User: Which surface of this Bacteroidota chorismate mutase does the 90-residue minibinder cover?

Target: MKKGLIITGMLLAGLVNANAQTQTAPKQDTLTMFRGKINQLDKEIVHLLGERMAAARAIGTYKMNHKIEVTQSARFNEVLQKAISQGKEEGLSEEFIKALYEDIHKESIRQQEALKQ

Starting binder: SPRATSDEITAALIPLFDGMDELRAAAKANPGMSEEEFARRFQEAKQRAFGDSEDLHRAFERAKDDIHDEFDAILDDGNVKRLFRAAMAQ

Predicted complex (target, then binder):
């Protein structure tokens, strides 16, 4: 968890300009550093999503080999509630987390169903 | 970064799940199997699947609750569920 990005580094050029009330305005090298940090976080986000889908594919392979139906709804609400709680600690809205985890869930199902092809 | 790819993680998890299935069958055949014996055999299955790969072990640990929850939903035997829960708590 990097509070350094809070600065909101997601705020990138807009934040730099809007909130620069200090004696020191962000320099070119500082903006480049923030872009580099954001790019690295994006890679990490995609990688962790990939790990999650890897687990889903392995589970799907196991279910297919043992003729177990893919049942999806029993666990999703529990996963979502944990994610909402964790998201609150990270300053993420419930609405954002719900939308994100619905897309993650949909992709997990798609990948498990694709194994049947 | 030399991190394990998504495909490498899937490829390692499949033999782990096969080992878990063997352990499930063994626990059903021996209802007296202790939590210690089950956990030891589960750890052996992880070692066989992941070897010394720190990346694969860490990827499993990040996915551990999801894997446990998926298997708990699949398992029909209460004693086997109890043994898995104890092993995953370590």
């Amino acid at each position: 968890m990097k509070k350094g990005l809070i600065i909101t580094g997601m705020l990138l050029a807009g934040l730099v300009n809007a909130n620069a009330q200090t004696q020191t305005a962000p320099k070119q090298d500082t903006l480049t550093m923030f872009r580099g940090k954001i790019n690295q976080l994006d890679k990490e986000i995609v990688h962790l999503l990939g790990e999650r889908m890897a687990a889903a594919r392995a589970i799907g392979t196991y279910k297919m080999n043992h003729k177990i139906e893919v049942t999806q709804s029993a666990r999703f609400n529990e996963v979502l509630q944990k994610a909402i709680s964790q998201g609150k600690e990270e300053g993420l809205s419930e609405e954002f987390i719900k939308a994100l985890y619905e897309d993650i869930h949909k992709e997990s199902i798609r990948q498990q169903e694709a194994l049947k092809q | 970064s030399p991190r394990a790819t998504s495909d490498e993680i899937t490829a390692a998890l499949i033999p782990l799940f096969d080992g878990m299935d063997e352990l499930r069958a063994a626990a059903k055949a021996n209802p007296g199997m202790s939590e210690e014996e089950f956990a030891r055999r589960f750890q052996e299955a992880k070692q066989r699947a992941f070897g010394d790969s720190e990346d694969l072990h860490r990827a499993f640990e990040r996915a551990k609750d999801d894997i446990h929850d998926e298997f708990d939903a699949i398992l029909d035997d209460g004693n086997v569920k109890r043994l898995f829960r104890a092993a995953m708590a370590q």

Expert: It covers a mostly helical face, where target Ala54, Ala55, Ala58, Ile59 and Tyr62 form a nonpolar strip bordered by charged Glu51, Arg52, Arg57, Lys63 and Arg75. The binder's first and third helices lie against it. All structures here, and all verdicts on binding, are computed rather than measured.

User: How does binding shift, if at all, with phenylalanine 17 to tryptophan and arginine 24 to glutamate in the binder?

Expert: Phe17 rests on target Ala58, Ile59 and Tyr62, and Arg24 grazes that tyrosine. Predicted binding shifts sharply downward, and no reliable pose emerges. Tryptophan may be too bulky, though the charge reversal could also matter.

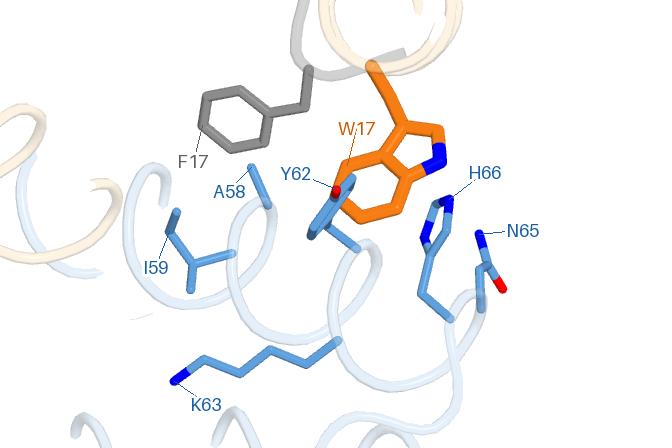
Phenylalanine 17 to tryptophan is overlaid on the earlier pose, old side chain gray and new orange, with target residues including Ala58, Ile59 and Tyr62 in blue. Only one of the repeated predictions is pictured each time, with dashes for its possible hydrogen bonds; only those that persist from model to model count as bonds in the text.

User: Do serine 6 to aspartate and aspartate 7 to tryptophan compromise binding?

Expert: Ser6 hydrogen-bonds to target Arg57 and the Gly50 backbone, while Asp7 forms a salt bridge with that arginine. Yes, predicted binding suffers badly. The placement is uncertain, but aspartate cannot donate serine's hydrogen bond, and tryptophan cannot form a salt bridge.

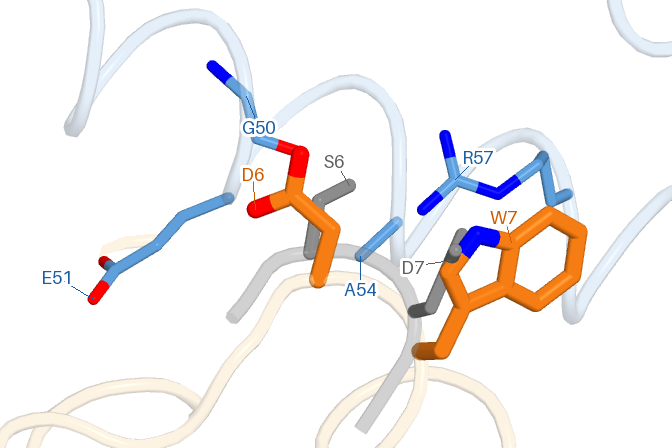
Serine 6 to aspartate and aspartate 7 to tryptophan appear beside target Gly50, Glu51, Ala54 and Arg57.

User: Do isoleucine 14 to glutamine and arginine 62 to tryptophan undermine what the starting design does well?

Expert: Ile14 touches target Ala58 and Thr61, while Arg62 touches target Leu48 and pairs with Glu51. Yes, they undermine predicted binding. Gln14 keeps the threonine contact and bonds to the target's Ala58 backbone, and Trp62 meets target Arg52. Binder Arg58 takes over the glutamate pairing, but binder Asp55 nears the same negative charge and binder Asp7 loses its bridge, which may explain the decline.

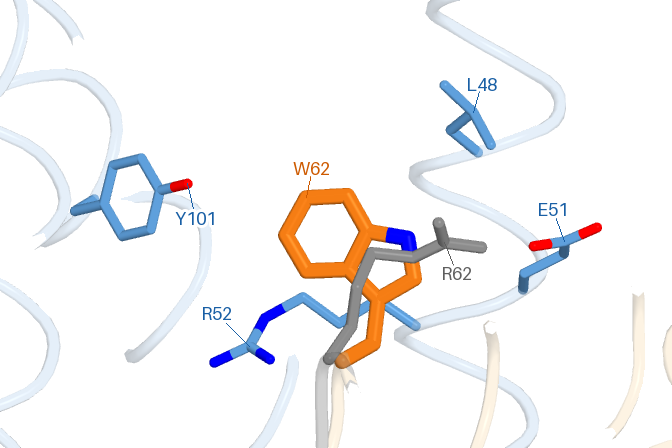
Arginine 62 to tryptophan appears near target Leu48, Glu51 and Arg52, with the old binder overlaid on the new pose.

User: Which way does binding move with alanine 59 to serine and isoleucine 74 to phenylalanine?

Expert: Ala59 grazes target Glu51, and Ile74 nestles against target Tyr62, Lys63 and Ile68. Computed binding moves downward. Ser59 hydrogen-bonds to the glutamate, but Phe74 misses the tyrosine, and binder Asp21 loses its bond to target His66. A rigid ring may fit here less well.

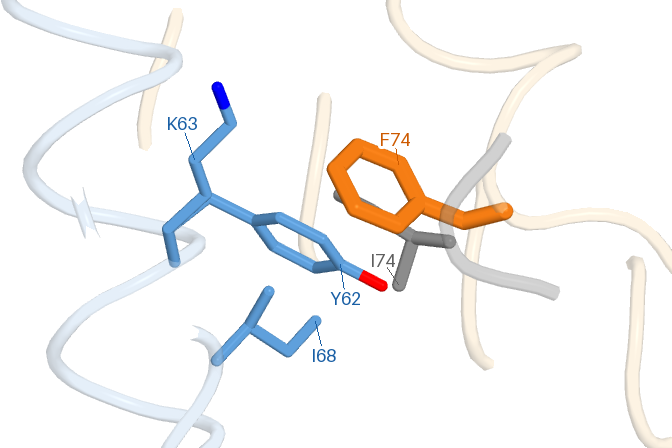
Isoleucine 74 to phenylalanine is shown with target Tyr62, Lys63 and Ile68.

User: Is binding compromised by arginine 3 to proline and isoleucine 74 to methionine?

Expert: Arg3 pairs with target Glu44 and touches His47, and Ile74 has the three partners just described. No, this candidate roughly matches the start in predicted binding, so the start stays. Pro3 makes no lasting contact, while Met74 keeps all three, suggesting that the arginine is dispensable and a flexible nonpolar chain fits at 74.

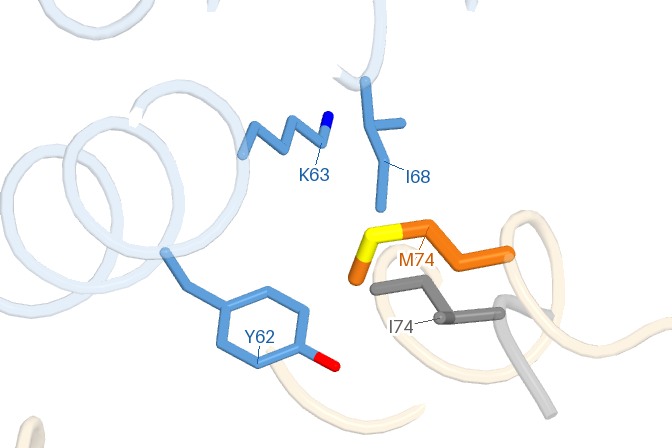
Isoleucine 74 to methionine is shown with target Tyr62, Lys63 and Ile68.

User: Do alanine 59 to lysine and aspartate 69 to tryptophan undermine the interface?

Expert: Ala59 just reaches target Glu51, and Asp69 bridges to target Arg75 and Lys82. Yes, modelled binding weakens. With no dependable pose, blaming the removal of an acid beside two positive charges remains a guess.

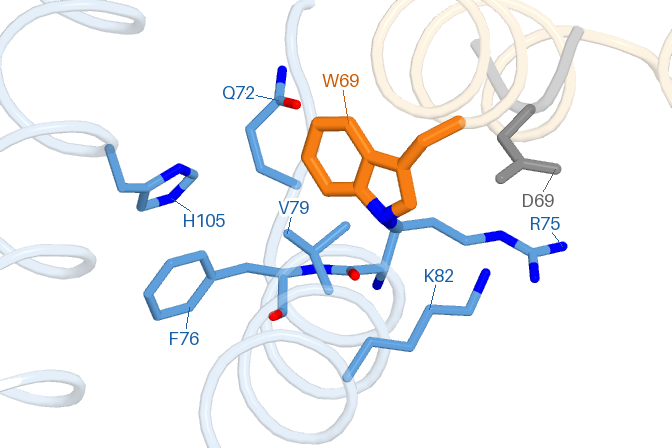
Aspartate 69 to tryptophan appears among target residues including Arg75, Phe76 and Lys82.

User: How does binding shift with alanine 63 to leucine and alanine 73 to glutamate?

Expert: Ala63 brushes target Ala55, and Ala73 has no stable partner. Predicted binding shifts upward, making this candidate the current lead. Leu63 lies against target Glu51, Arg52 and Ala55, while Glu73 touches target Ser73 and Ala74 and bonds to the latter's backbone. Both longer side chains seem to span gaps, so either could be responsible.

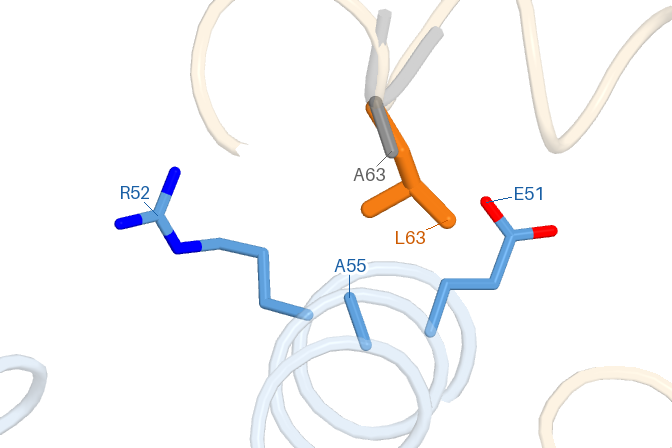
Alanine 63 to leucine is drawn with target Glu51, Arg52 and Ala55.

User: Do leucine 13 to asparagine and aspartate 69 to glutamine compromise the current lead?

Expert: Leu13 covers target Ala55 and Ala58, and Asp69 now simply rests on target Arg75. Yes, predicted binding falls steeply, with no trustworthy pose. Polar asparagine probably covers the alanines' methyl groups poorly, though its effect is not isolated.

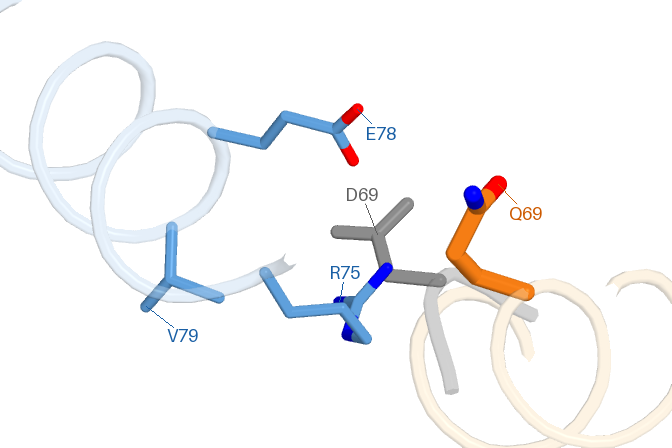
Aspartate 69 to glutamine is drawn with target Arg75, Glu78 and Val79.

User: Does phenylalanine 17 to tryptophan, together with arginine 62 to lysine, undermine the current lead?

Expert: Phe17 sits on target Ala58, Ile59 and Tyr62, and Arg62 meets target Leu48 and Glu51. Yes, the pair severely undermines computed binding, leaving the pose unresolved. Both Trp17 candidates fare badly, which hints at a size limit, but each carries a second change.

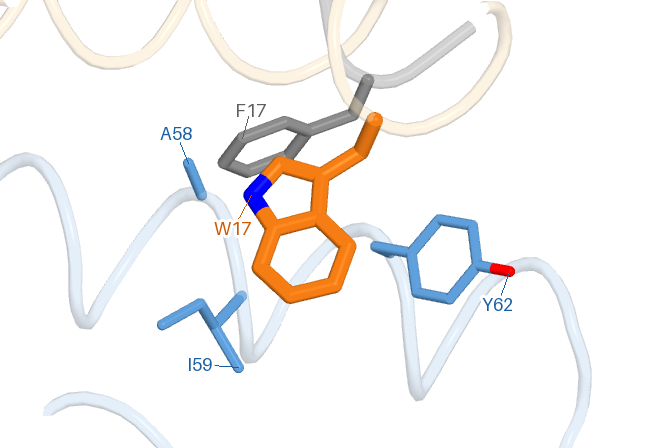
Phenylalanine 17 to tryptophan appears beside target Ala58, Ile59 and Tyr62.

User: Does binding shift with arginine 3 to proline and threonine 10 to serine?

Expert: Arg3 meets target Glu44 and His47. Thr10 hydrogen-bonds to target Arg57 and the Ala54 backbone, and touches Ala58. Predicted binding hardly shifts, and neither change is kept. Pro3 touches only the histidine and Ser10 only target Ala54, so threonine's hydrogen bonds appear inessential.

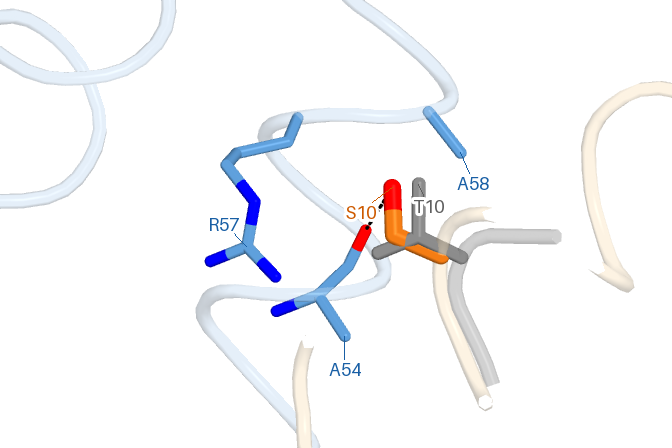
Threonine 10 to serine is shown with target Ala54, Arg57 and Ala58.

User: Do phenylalanine 71 to asparagine and isoleucine 74 to glutamine compromise binding?

Expert: Both original residues press on target Tyr62, and Ile74 also reaches target Lys63 and Ile68. Yes, the predicted loss is large. Asn71 has no consistent partner, Gln74 merely skims target Arg75, and binder Asp69 and Glu70 lose contacts too. Nonpolar packing probably anchors this end of the third helix.

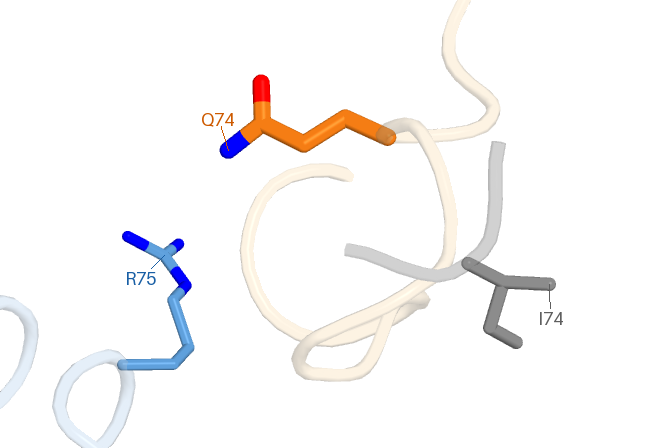
Isoleucine 74 to glutamine appears near target Arg75, with the old binder overlaid on the new pose.

User: Do threonine 10 to glutamate and isoleucine 74 to methionine undermine what already works?

Expert: Thr10 contacts target Ala54, Arg57 and Ala58, and Ile74 contacts target Tyr62, Lys63 and Ile68. No, they are predicted to build on it, and both enter the current lead. Glu10 lies along target Ala54 and Arg57 and forms a salt bridge with the arginine, while Met74 retains isoleucine's partners. The new bridge is a plausible reason, although neither change is tested alone.

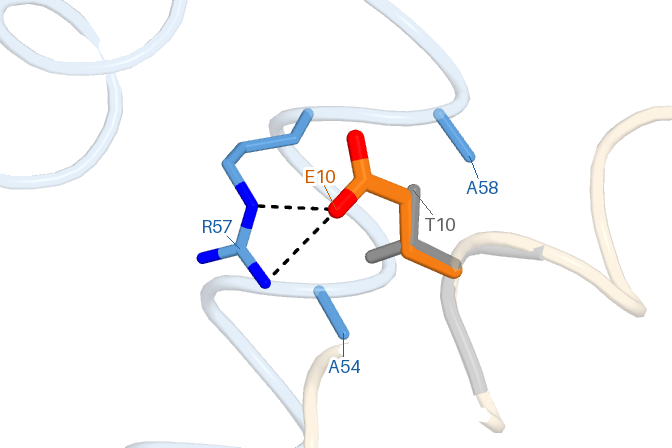
Threonine 10 to glutamate is shown with target Ala54, Arg57 and Ala58.

User: Where does binding go with arginine 62 to lysine and glutamate 70 to tyrosine?

Expert: Arg62 pairs with target Glu51, while Glu70 touches target Ile59 and bridges to Lys63 and Arg75. Modelled binding goes far down, and no credible pose results. Tyrosine may crowd the site, or binder Lys62, present in two poor candidates, may replace arginine badly.

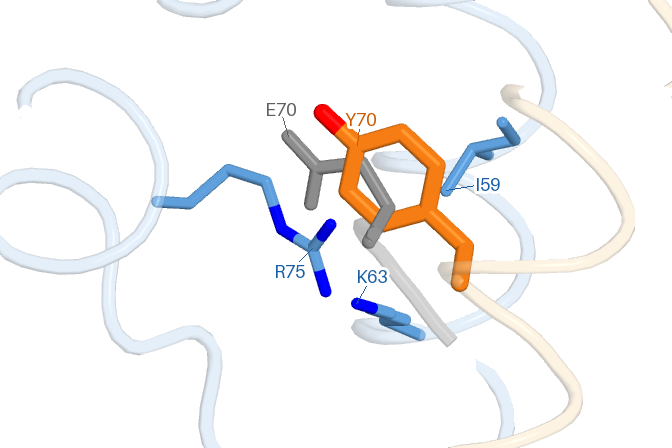
Glutamate 70 to tyrosine is drawn with target Ile59, Lys63 and Arg75.

User: Is binding compromised by alanine 4 to phenylalanine and glutamate 70 to lysine?

Expert: Ala4 brushes target His47, and Glu70 holds those two bridges. Yes, heavily, by prediction. Phe4 still only brushes the histidine, while Lys70 keeps target Ile59 but loses both bridges. Repulsion from target Lys63 and Arg75 is a likely contributor.

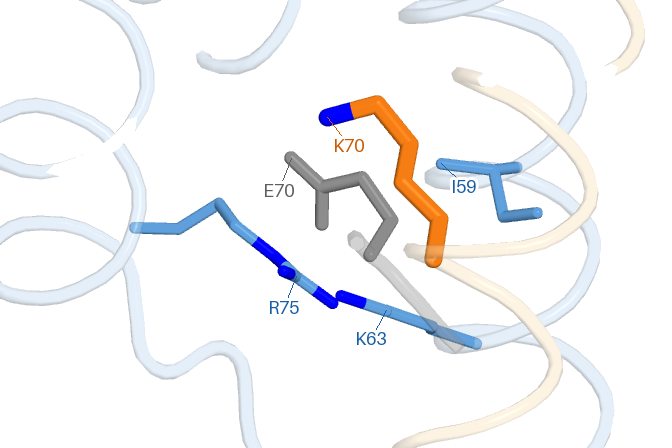
Glutamate 70 to lysine is drawn with target Ile59, Lys63 and Arg75.

User: Do serine 6 to aspartate and alanine 59 to tyrosine undermine the current lead?

Expert: Ser6 bonds to target Gly50 and Arg57, and Ala59 lies at the edge of target Glu51. Yes, expected binding drops greatly, without a settled pose. This second poor result with Asp6 suggests that a charge fits badly against the target's backbone, though tyrosine's bulk may contribute.

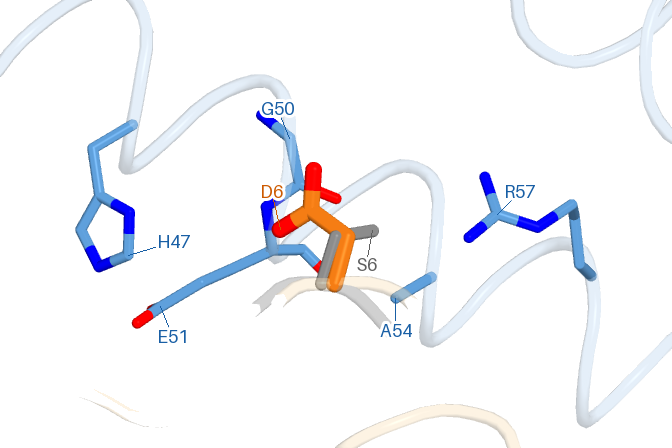
Serine 6 to aspartate appears among target residues including Gly50, Glu51 and Arg57.

User: How does binding respond to arginine 24 to phenylalanine and aspartate 65 to glutamate?

Expert: Neither original residue has a persistent target contact in the current lead. Predicted binding rises, and both changes carry forward. Phe24 lightly touches target Tyr62, and Glu65 forms a salt bridge with target Lys82. Glutamate's extra carbon may supply the needed reach, but the two contributions cannot be separated.

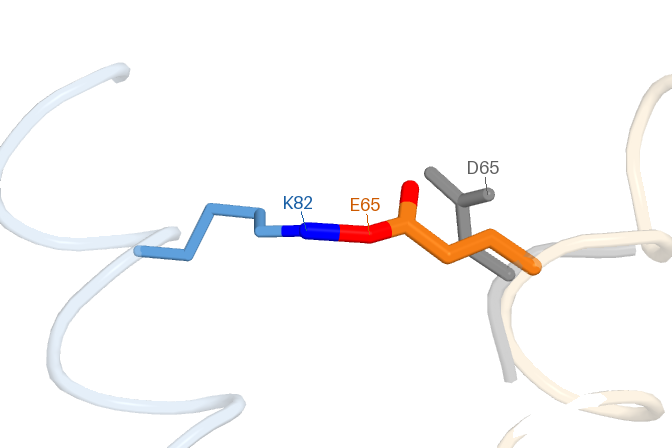
Aspartate 65 to glutamate is shown with target Lys82.

User: Do aspartate 21 to tyrosine and glutamate 70 to glutamine undermine the current lead?

Expert: Asp21 hydrogen-bonds to target Tyr62, and Glu70 bridges to target Lys63 and Arg75. No, this candidate keeps pace in predicted binding, though it is not adopted. Tyr21 leans on target Tyr62 and His66, Gln70 keeps only target Ile59, and binder Glu73 regains target Ser73 and Ala74. Either the bridges are dispensable or the new contacts offset their loss.

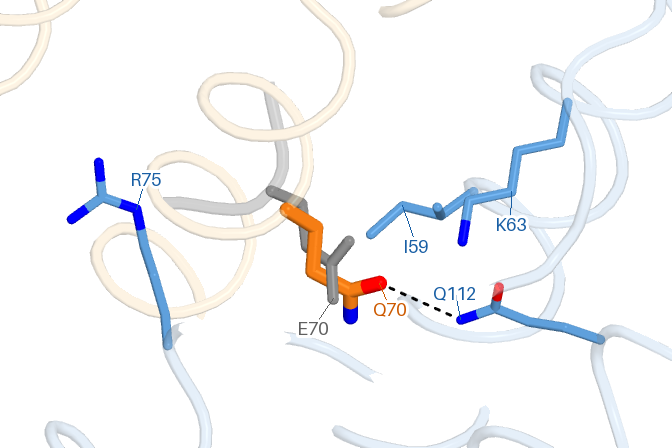
Glutamate 70 to glutamine appears among target residues including Ile59, Lys63 and Arg75.

User: Which design is best overall, and what does this target want from a binder?

Expert: The best carries Glu10, Phe24, Leu63, Glu65, Glu73 and Met74. It is predicted to bind far better than the start, with a confidently modelled interface in which binder Glu73 now pairs with target Arg75.

Final binder: SPRATSDEIEAALIPLFDGMDELFAAAKANPGMSEEEFARRFQEAKQRAFGDSEDLHRAFERLKEDIHDEFDEMLDDGNVKRLFRAAMAQ

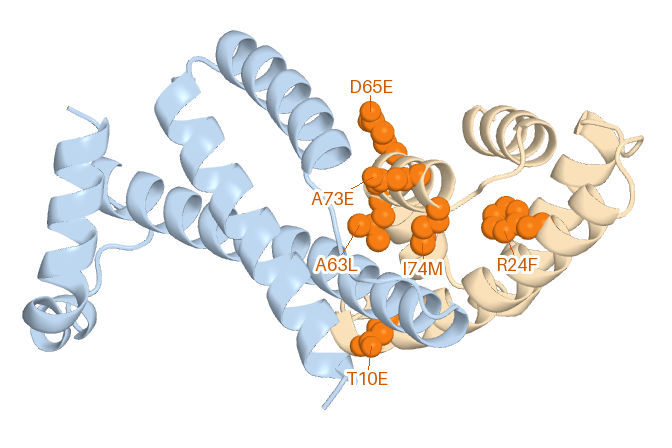
The final complex shows the target in pale blue and the binder in pale orange, with side chains that differ from the start as orange spheres.

Because the changes come in pairs, lessons about single positions are inferences. The predictions favor nonpolar cover for the target's central strip, supplied by binder Ile9, Leu13, Ile14 and Phe17 on the first helix, and Leu63, Phe71 and methionine or isoleucine at 74 on the third.

Around that strip, they favor complementary charges: binder acids at 7 and 10 for target Arg57, at 65 for Lys82, at 66 for Arg52, and at 70 and 73 for the Lys63 and Arg75 region. They also favor keeping binder Arg62 opposite target Glu51, and the small Ser6 against the target's backbone. Binder position 3 tolerates proline, and 70 accepts glutamine, at least alongside Tyr21.

The predictions favor avoiding polar replacements at binder positions 13, 14, 71 and 74, aspartate at 6, lysine at 62 or 70, and bulkier aromatic side chains at 7, 17, 62, 69, 70 and 74.